The target is an integrase core domain-containing protein from Actinomycetes, and the sequence used here may be just one domain of it. The binding site is mostly helical, with a hydrophobic patch that extends into a loop and is bordered by charged side chains.

Target sequence: MRAAGVDPAPRRSGPTWREFLTAQAHTIIACDFLHLDTALGQGLYALAFLEHGTRRLHIAGVTAHPTREWTVQQARNLAVNLGTRVESLRFLLRDRDDKYSPSFDTVLKAEDIEVIKSAPQAPRMNAHCERIIRTLRDEILDQILILNETHARKVLAEYQRHYNEHRPHRARNQLPPNAHQQPAPMPDINARKVLRTRVLGGIINEYRYAA

The starting design is a minibinder of 94 residues: NEEEEFIELYRFFLKLAKMTLEELQEHQGIKITEEDIKELVEHAKSYGYKLTREQLIELIREYFKKKKGEDLSEILIYNLFVIVYFENEIIRRQ

Modelled complex:
């Protein structure tokens, strides 16, 4: 184990955390929360994990109530789902969101994974995960209606599978490149966004009448 | 290549929209068959892919009102629009 809690950044000058992320990519997993609204306006949260080396996406869970305890459980679920691959990980990158707790970090430390918390002055440290989350949000929120929590789990599971199956097409995609993104922008989707806004504005009334 | 990747992405979105259709049918007690979707796609295609979004939405609404005597909810019509749009885009790009 490296010296407890001491990260390699920042040392003297230059972008040492960028050098760290590149050199250690195969040992790094990052996480961030994804927020989305259902068609009826229910807010849902998912916790997404991204392996930097393999670019494998894991969406651990979906909930309307992302408590501290729920968040800890997602770390446990991740460790189980990774199986033997968890042994190659050494670092987890996260921000300082209040939903994380010392218990979350303890679960990771039990797997010999050191938690690195992003600093407010270094927001690009978790840029890979944040970019994937933004792409997920743009594709889910702007194109596919989600009706409830159970439906959200199904959609996000299918997206996770799709994203992971198409990772090889992004072999050249490293931060900060814009050359290739696995999810390509949809032509004509901007016009659909306008229509979706009007339809969603009427959905609550339709759903209440049907119920 | 890139065109094949776009078609694959469109098929993926089509899959997601059909999952939403299944949820809507359960919640609203309405049955939309694959034959209904196929007929809508062919009907829209007869206009040469020139329909605006609003025109396609109205075409869907009128089709179900005339054929099944049903006034579909706006969210169901919107979801069918997404399905028909991507079905036609896949066909046009092949």
């Amino acid at each position: 184990m490296r010296a407890a809690g001491v990260d390699p950044a920042p040392r003297r000058s230059g972008p040492t955390w960028r050098e760290f992320l590149t050199a250690q990519a195969h040992t790094i997993i990052a996480c961030d929360f994804l927020h989305l609204d259902t068609a009826l306006g229910q807010g849902l949260y998912a916790l997404a994990f991204l392996e930097h080396g393999t670019r494998r996406l894991h969406i651990a869970g979906v909930t309307a109530h992302p408590t501290r305890e729920w968040t800890v459980q997602q770390a446990r679920n991740l460790a189980v789902n990774l199986g033997t691959r968890v042994e190659s990980l050494r670092f987890l990158l996260r921000d300082r969101d209040d939903k994380y707790s010392p218990s979350f970090d303890t679960v990771l430390k039990a797997e010999d994974i050191e938690v690195i918390k992003s600093a407010p002055q270094a927001p690009r440290m978790n840029a890979h995960c944040e970019r994937i989350i933004r792409t997920l949000r743009d594709e889910i929120l702007d194109q596919i209606l989600i009706l409830n929590e159970t439906h959200a789990r199904k959609v996000l599971a299918e997206y996770q599978r799709h994203y992971n199956e198409h990772r090889p097409h992004r072999a050249r995609n490293q931060l900060p490149p814009n050359a290739h993104q696995q999810p390509a922008p949809m032509p004509d989707i901007n016009a659909r966004k306008v229509l979706r806004t009007r339809v969603l504005g009427g959905i609550i009334n339709e759903y209440r009448y049907a119920a | 290549n890139e065109e094949e990747e776009f078609i694959e992405l469109y098929r993926f979105f089509l899959k997601l929209a059909k999952m939403t259709l299944e949820e809507l049918q359960e919640h609203q007690g309405i049955k939309i068959t694959e034959e209904d979707i196929k007929e809508l796609v062919e009907h829209a295609k007869s206009y040469g892919y020139k329909l605006t979004r609003e025109q396609l939405i109205e075409l869907i609404r009128e089709y179900f009102k005339k054929k099944k005597g049903e006034d579909l909810s706006e969210i169901l019509i919107y979801n069918l629009f997404v399905i028909v749009y991507f079905e036609n885009e896949i066909i046009r790009r092949q």

The binder's helix 1 supplies most of the interface. Its F12, L16 and M19 lie along a target surface that includes I144, V155, E158 and Y159, while its K15 and E23 form salt bridges with target E158 and K154, respectively. Helix 4 adds contacts around target L145 and L195.

All the structures and effects described here are computed, with each model judged at its binding interface, and none is measured. Each mutant makes one substitution in the running best, which at first is the starting design.

What does E8D do? Binder E8 sits in helix 1 without any lasting contact with the target, and aspartate keeps its charge on a shorter side chain.

Prediction: Computed affinity decreases, and the mutant cannot be placed reliably on the target. No lost contact explains this, though aspartate favors helices less than glutamate does and may unsettle helix 1.

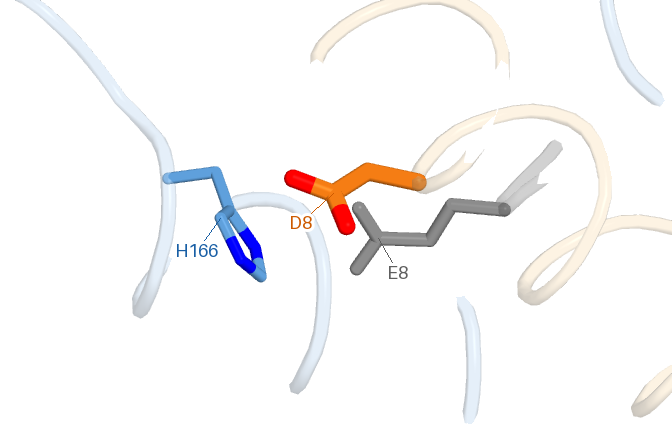
E8D near target H166, with the old side chain in gray, the new one in orange and the target in blue. Here and below, any dashes link polar atoms that lie close in one sampled model; a bond that most other predictions lack is treated as absent in the text.

How does T20S fare? In helix 1, binder T20 hydrogen-bonds to the backbone of target L145 and to H151, and also rests against that histidine.

Prediction: There is a large decrease in predicted affinity, and no dependable binding pose emerges. Serine retains the hydroxyl but lacks threonine's methyl group, which may be needed to fill space and orient the hydrogen bonds.

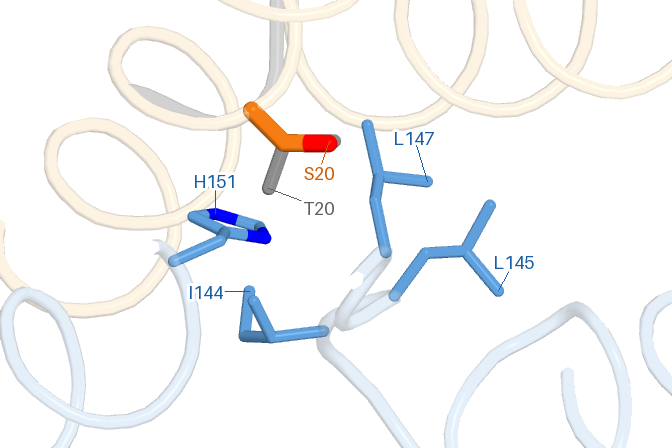
T20S overlaid on the earlier design's pose, with target I144, L145, L147 and H151.

What about F6K, which trades an aromatic ring for a positive charge? Binder F6 belongs to helix 1 and has no consistent partner on the target.

Prediction: Modelled affinity increases, and F6K enters the running best. The lysine finds no steady partner either, while the binder shifts and its H27 loses a hydrogen bond to target N148. The contacts do not explain the gain, but lysine may suit a position facing solvent better.

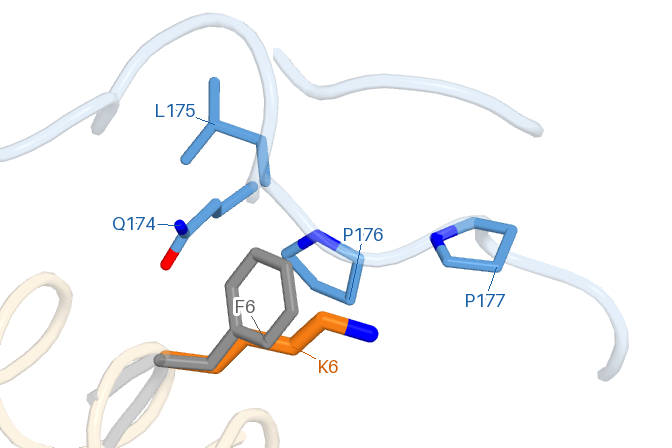
F6K with the old binder overlaid on the new pose, near target Q174, L175, P176 and P177.

What happens with F13L? In the running best, binder F13 presses its ring from helix 1 against target E139 and I140.

Prediction: Expected affinity increases greatly, so F13L is carried forward with F6K. Leucine settles against target I140 and Q143, and in the adjusted pose binder T20 also reaches target L147. A smaller hydrophobic side chain probably lets the helix seat more snugly along the site.

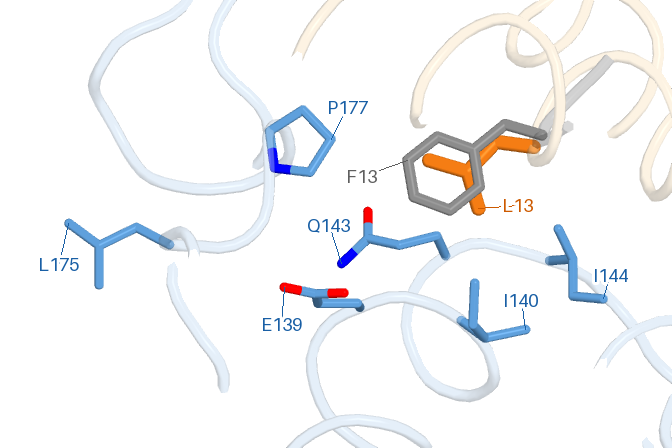
F13L among target E139, I140, Q143 and I144.

Does H27I make a difference? Binder H27, toward the end of helix 1, now only grazes target N148.

Prediction: Computed affinity is essentially unchanged, and the running best stands. The pose moves, but isoleucine merely brushes target L147 and N148, so it apparently buries too little surface to matter.

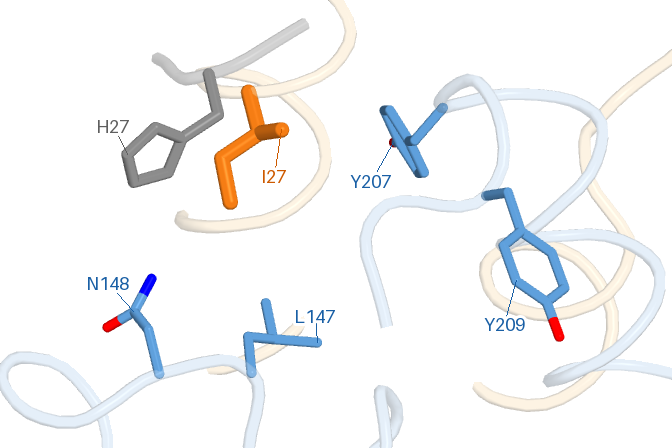
H27I beside target L147, N148, Y207 and Y209.

How does the interface respond to L24Y? Binder L24, in helix 1, makes a leucine-to-leucine contact with target L147.

Prediction: Modelled affinity decreases sharply. Tyrosine still meets L147, but the binder moves and its T20 stops packing against target L145. New hydrogen bonds, from binder S73 to target E206 and from binder Y78 to the backbone of target Q143, do not compensate. The bulkier ring may lever helix 1 out of its preferred position.

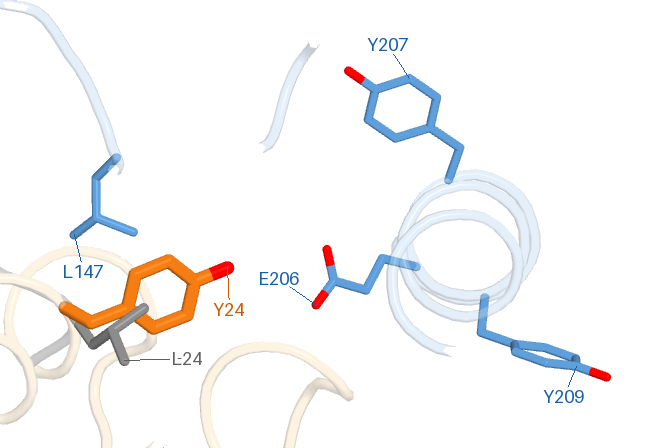
L24Y with target L147, E206, Y207 and Y209.

What is the effect of R92P? Binder R92 lies in helix 4, near the end of the chain, and makes no regular contact with the target.

Prediction: The substitution decreases predicted affinity. Proline also stays clear of the target, yet binder T20 loses its hydrogen bond and packing with target L145, and binder E23 slips off H151, even as Y78 gains a bond to the target backbone at Q143. Proline disrupts helices, so the effect may travel through the binder's fold.

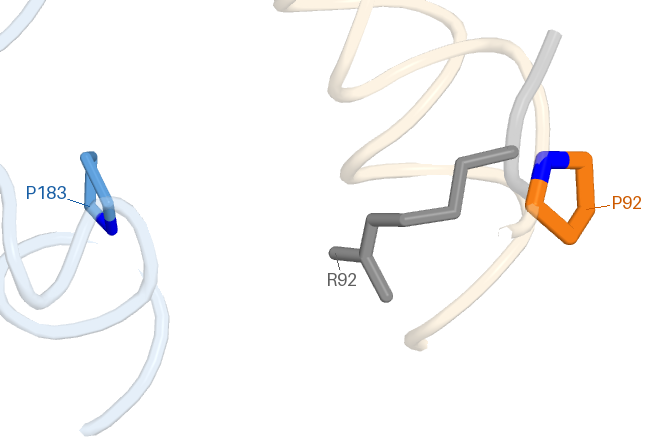
R92P shown with target P183.

What comes of F12R? The ring of binder F12, in helix 1, nestles among target I140, E158, Y159 and H162.

Prediction: Expected affinity decreases steeply, and the model finds no convincing pose. Although arginine could in principle pair with E158, it likely makes a poor replacement for a flat, nonpolar ring, since burying a charge is costly.

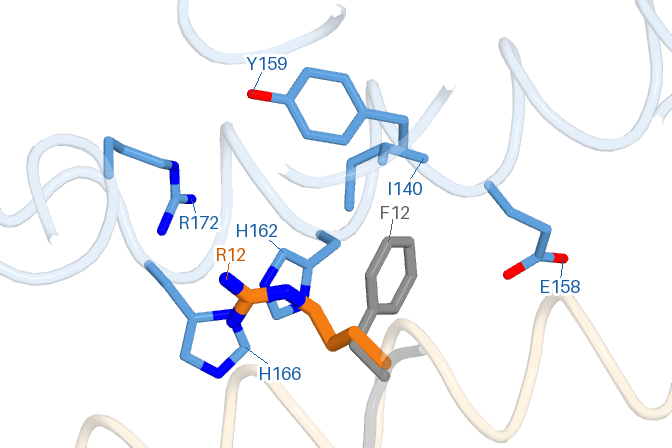
F12R overlaid on the earlier design's pose, among target I140, E158, Y159 and H162.

Does adding a negative charge with Q28E matter? Binder Q28, in helix 1, has no persistent contact with the target.

Prediction: Computed affinity holds about level, and the substitution is not kept. Despite a shift in pose, glutamate engages nothing on the target either, which suggests that its charge is simply left in solvent.

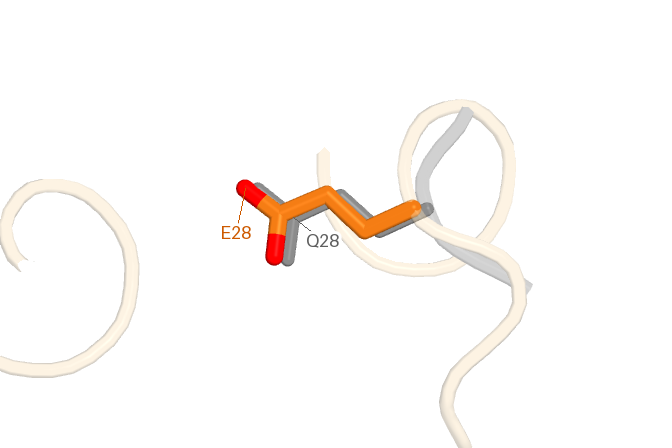
Q28E with the old binder overlaid on the new pose and no target residue close enough to draw.

What does reversing a charge with E23K do? From helix 1, binder E23 lies against target L147 and H151 and forms a salt bridge with K154.

Prediction: A large decrease in modelled affinity follows. Lysine keeps the packing, and binder Y78 picks up a hydrogen bond to the backbone of target Q143, but a positive charge now sits beside K154. Turning attraction into repulsion is the most likely cause.

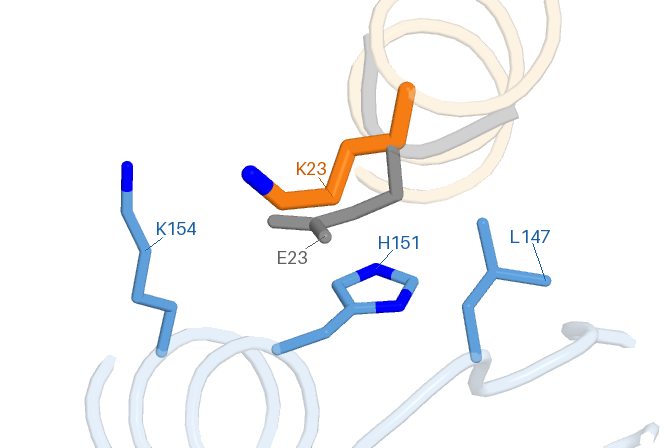
E23K next to target L147, H151 and K154.

How does a larger ring fare in Y78W? Binder Y78 projects from helix 4 onto target L195.

Prediction: There is little change in expected affinity, so tyrosine stays. In a shifted pose, tryptophan touches target L145 as well as L195. The position seems to accept either aromatic residue, and an added contact need not bring an advantage.

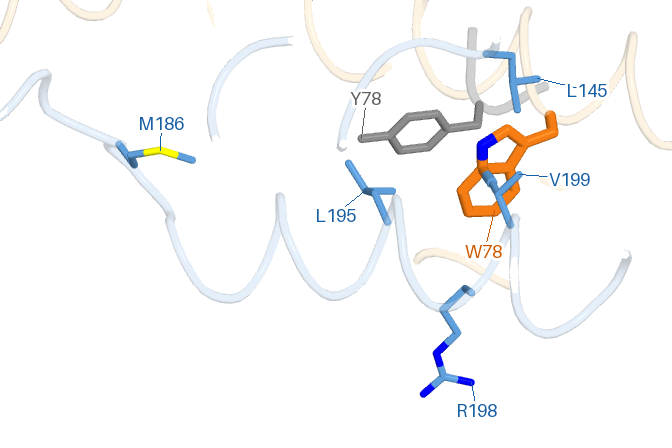
Y78W among target L145, M186, L195, R198 and V199.

What happens when A17M lengthens a side chain in helix 1? Binder A17 makes only glancing contact with target I144.

Prediction: Computed affinity decreases substantially. Methionine does pack against I144, but the binder is displaced: its T20 loses both the hydrogen bond and the packing with target L145, and its E23 leaves H151. Alanine's small size probably allows the helix to approach closely enough for those interactions.

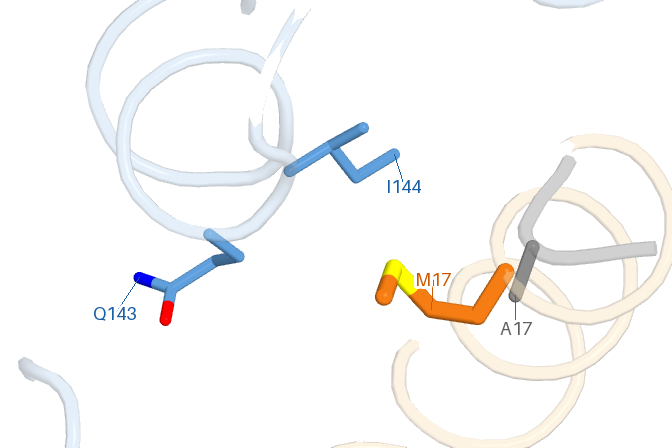
A17M beside target Q143 and I144.

What does an added hydroxyl do in F12Y? Binder F12 is surrounded by target I140, E158, Y159 and H162.

Prediction: The mutant shows a large decrease in predicted affinity. Tyrosine keeps those neighbors and adds hydrogen bonds to the backbone of E158 and Y159, but the pose changes and binder L16 loses contact with target V155. Taken with F12R, this suggests a pocket that fits phenylalanine and resists longer, more polar side chains.

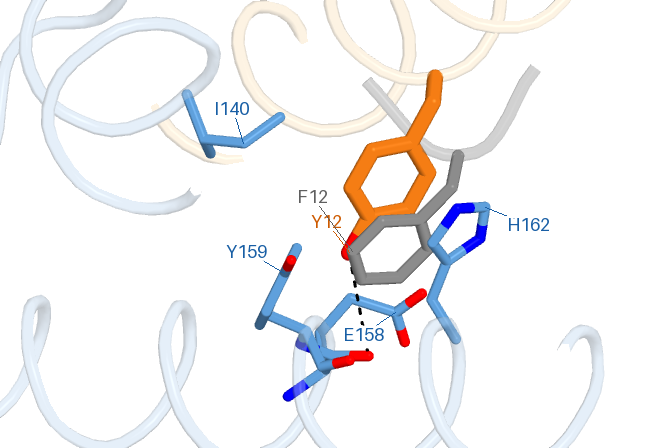
F12Y among target I140, E158, Y159 and H162.

What about a bulky aromatic residue in Q28W? The glutamine at this helix 1 position of the binder has no stable target partner.

Prediction: Modelled affinity stays about the same, leaving the running best in place. Tryptophan reaches target Y207, while the binder shifts and its T20 gives up packing against target L147. The gain and the loss may roughly cancel.

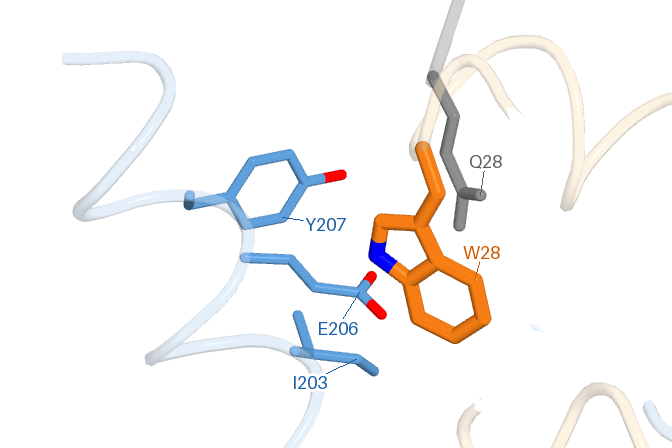
Q28W near target I203, E206 and Y207.

How does T20S behave with F6K+F13L in place? Binder T20 now fits against target L145, L147 and H151, and hydrogen-bonds to H151 and the L145 backbone.

Prediction: Once again, expected affinity decreases greatly. This time there is a pose to inspect, in which serine preserves the hydrogen bonds but loses the packing. That points to threonine's methyl group as an important part of the fit in both backgrounds.

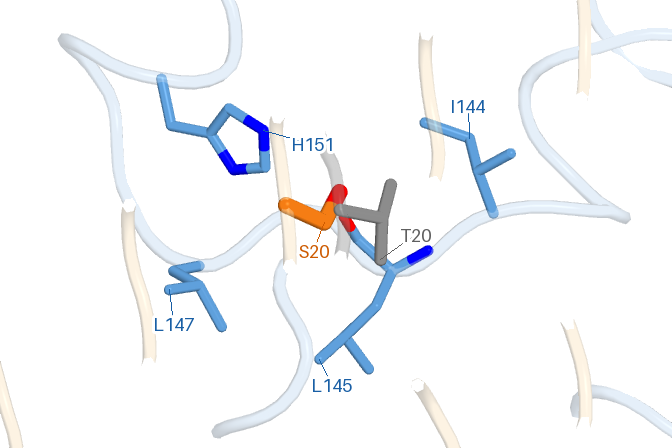
T20S with target I144, L145, L147 and H151.

What does a somewhat longer side chain do in V82L? Binder V82, in helix 4, just skims target Q143.

Prediction: Computed affinity increases, and V82L joins the running best. The pose adjusts, with leucine lightly touching target Q143, I144 and L145. Such faint contacts are a partial explanation at most. Leucine may fill the edge of the interface better, and it also favors helices more than valine does.

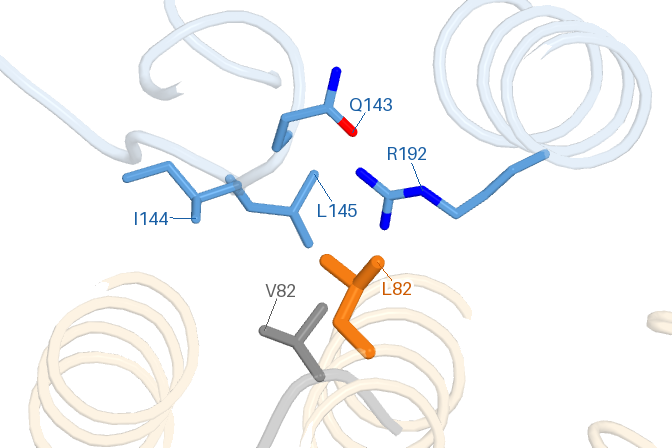
V82L near target Q143, I144, L145 and R192.

The best design of the series is F6K+F13L+V82L, with a confidently modelled interface and a large increase in predicted affinity over the start.

Its sequence: NEEEEKIELYRFLLKLAKMTLEELQEHQGIKITEEDIKELVEHAKSYGYKLTREQLIELIREYFKKKKGEDLSEILIYNLFLIVYFENEIIRRQ

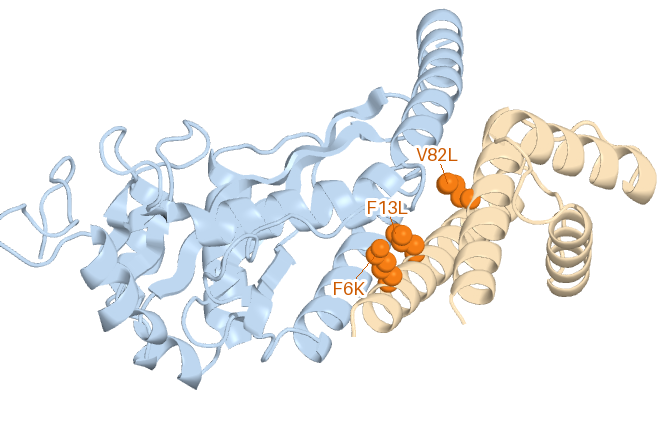
The whole final complex, with the target in pale blue, the binder in pale orange and the side chains changed by F6K+F13L+V82L as orange spheres.

Against this target, the predictions favor a closely seated helix 1 with carefully sized hydrophobic side chains. That means phenylalanine at binder position 12 for the pocket formed by target I140, E158, Y159 and H162, leucine at 13 against I140 and Q143, a small alanine at 17, and leucine at 24 against L147. Binder L16 and M19 complete this face around target V155, although neither is varied here.

The favored polar residues are just as specific. Threonine at binder position 20 combines packing with hydrogen bonds to target H151 and the L145 backbone, and glutamate at 23 complements target K154. In the final model, binder E5 and K15 also form salt bridges with target R172 and E158. Elsewhere in the binder, lysine is preferred over phenylalanine at 6 and leucine over valine at 82, position 78 accepts tyrosine or tryptophan, and 27 and 28 tolerate the substitutions tried.

The predictions argue against extra bulk at binder positions 17 and 24, longer polar side chains at 12, serine at 20 and a positive charge at 23. They also disfavor aspartate at 8 and proline at 92, both poor helix formers, even though those positions have no steady target contact to lose. Above all, they favor preserving the fit of helix 1 over adding a contact that disturbs it.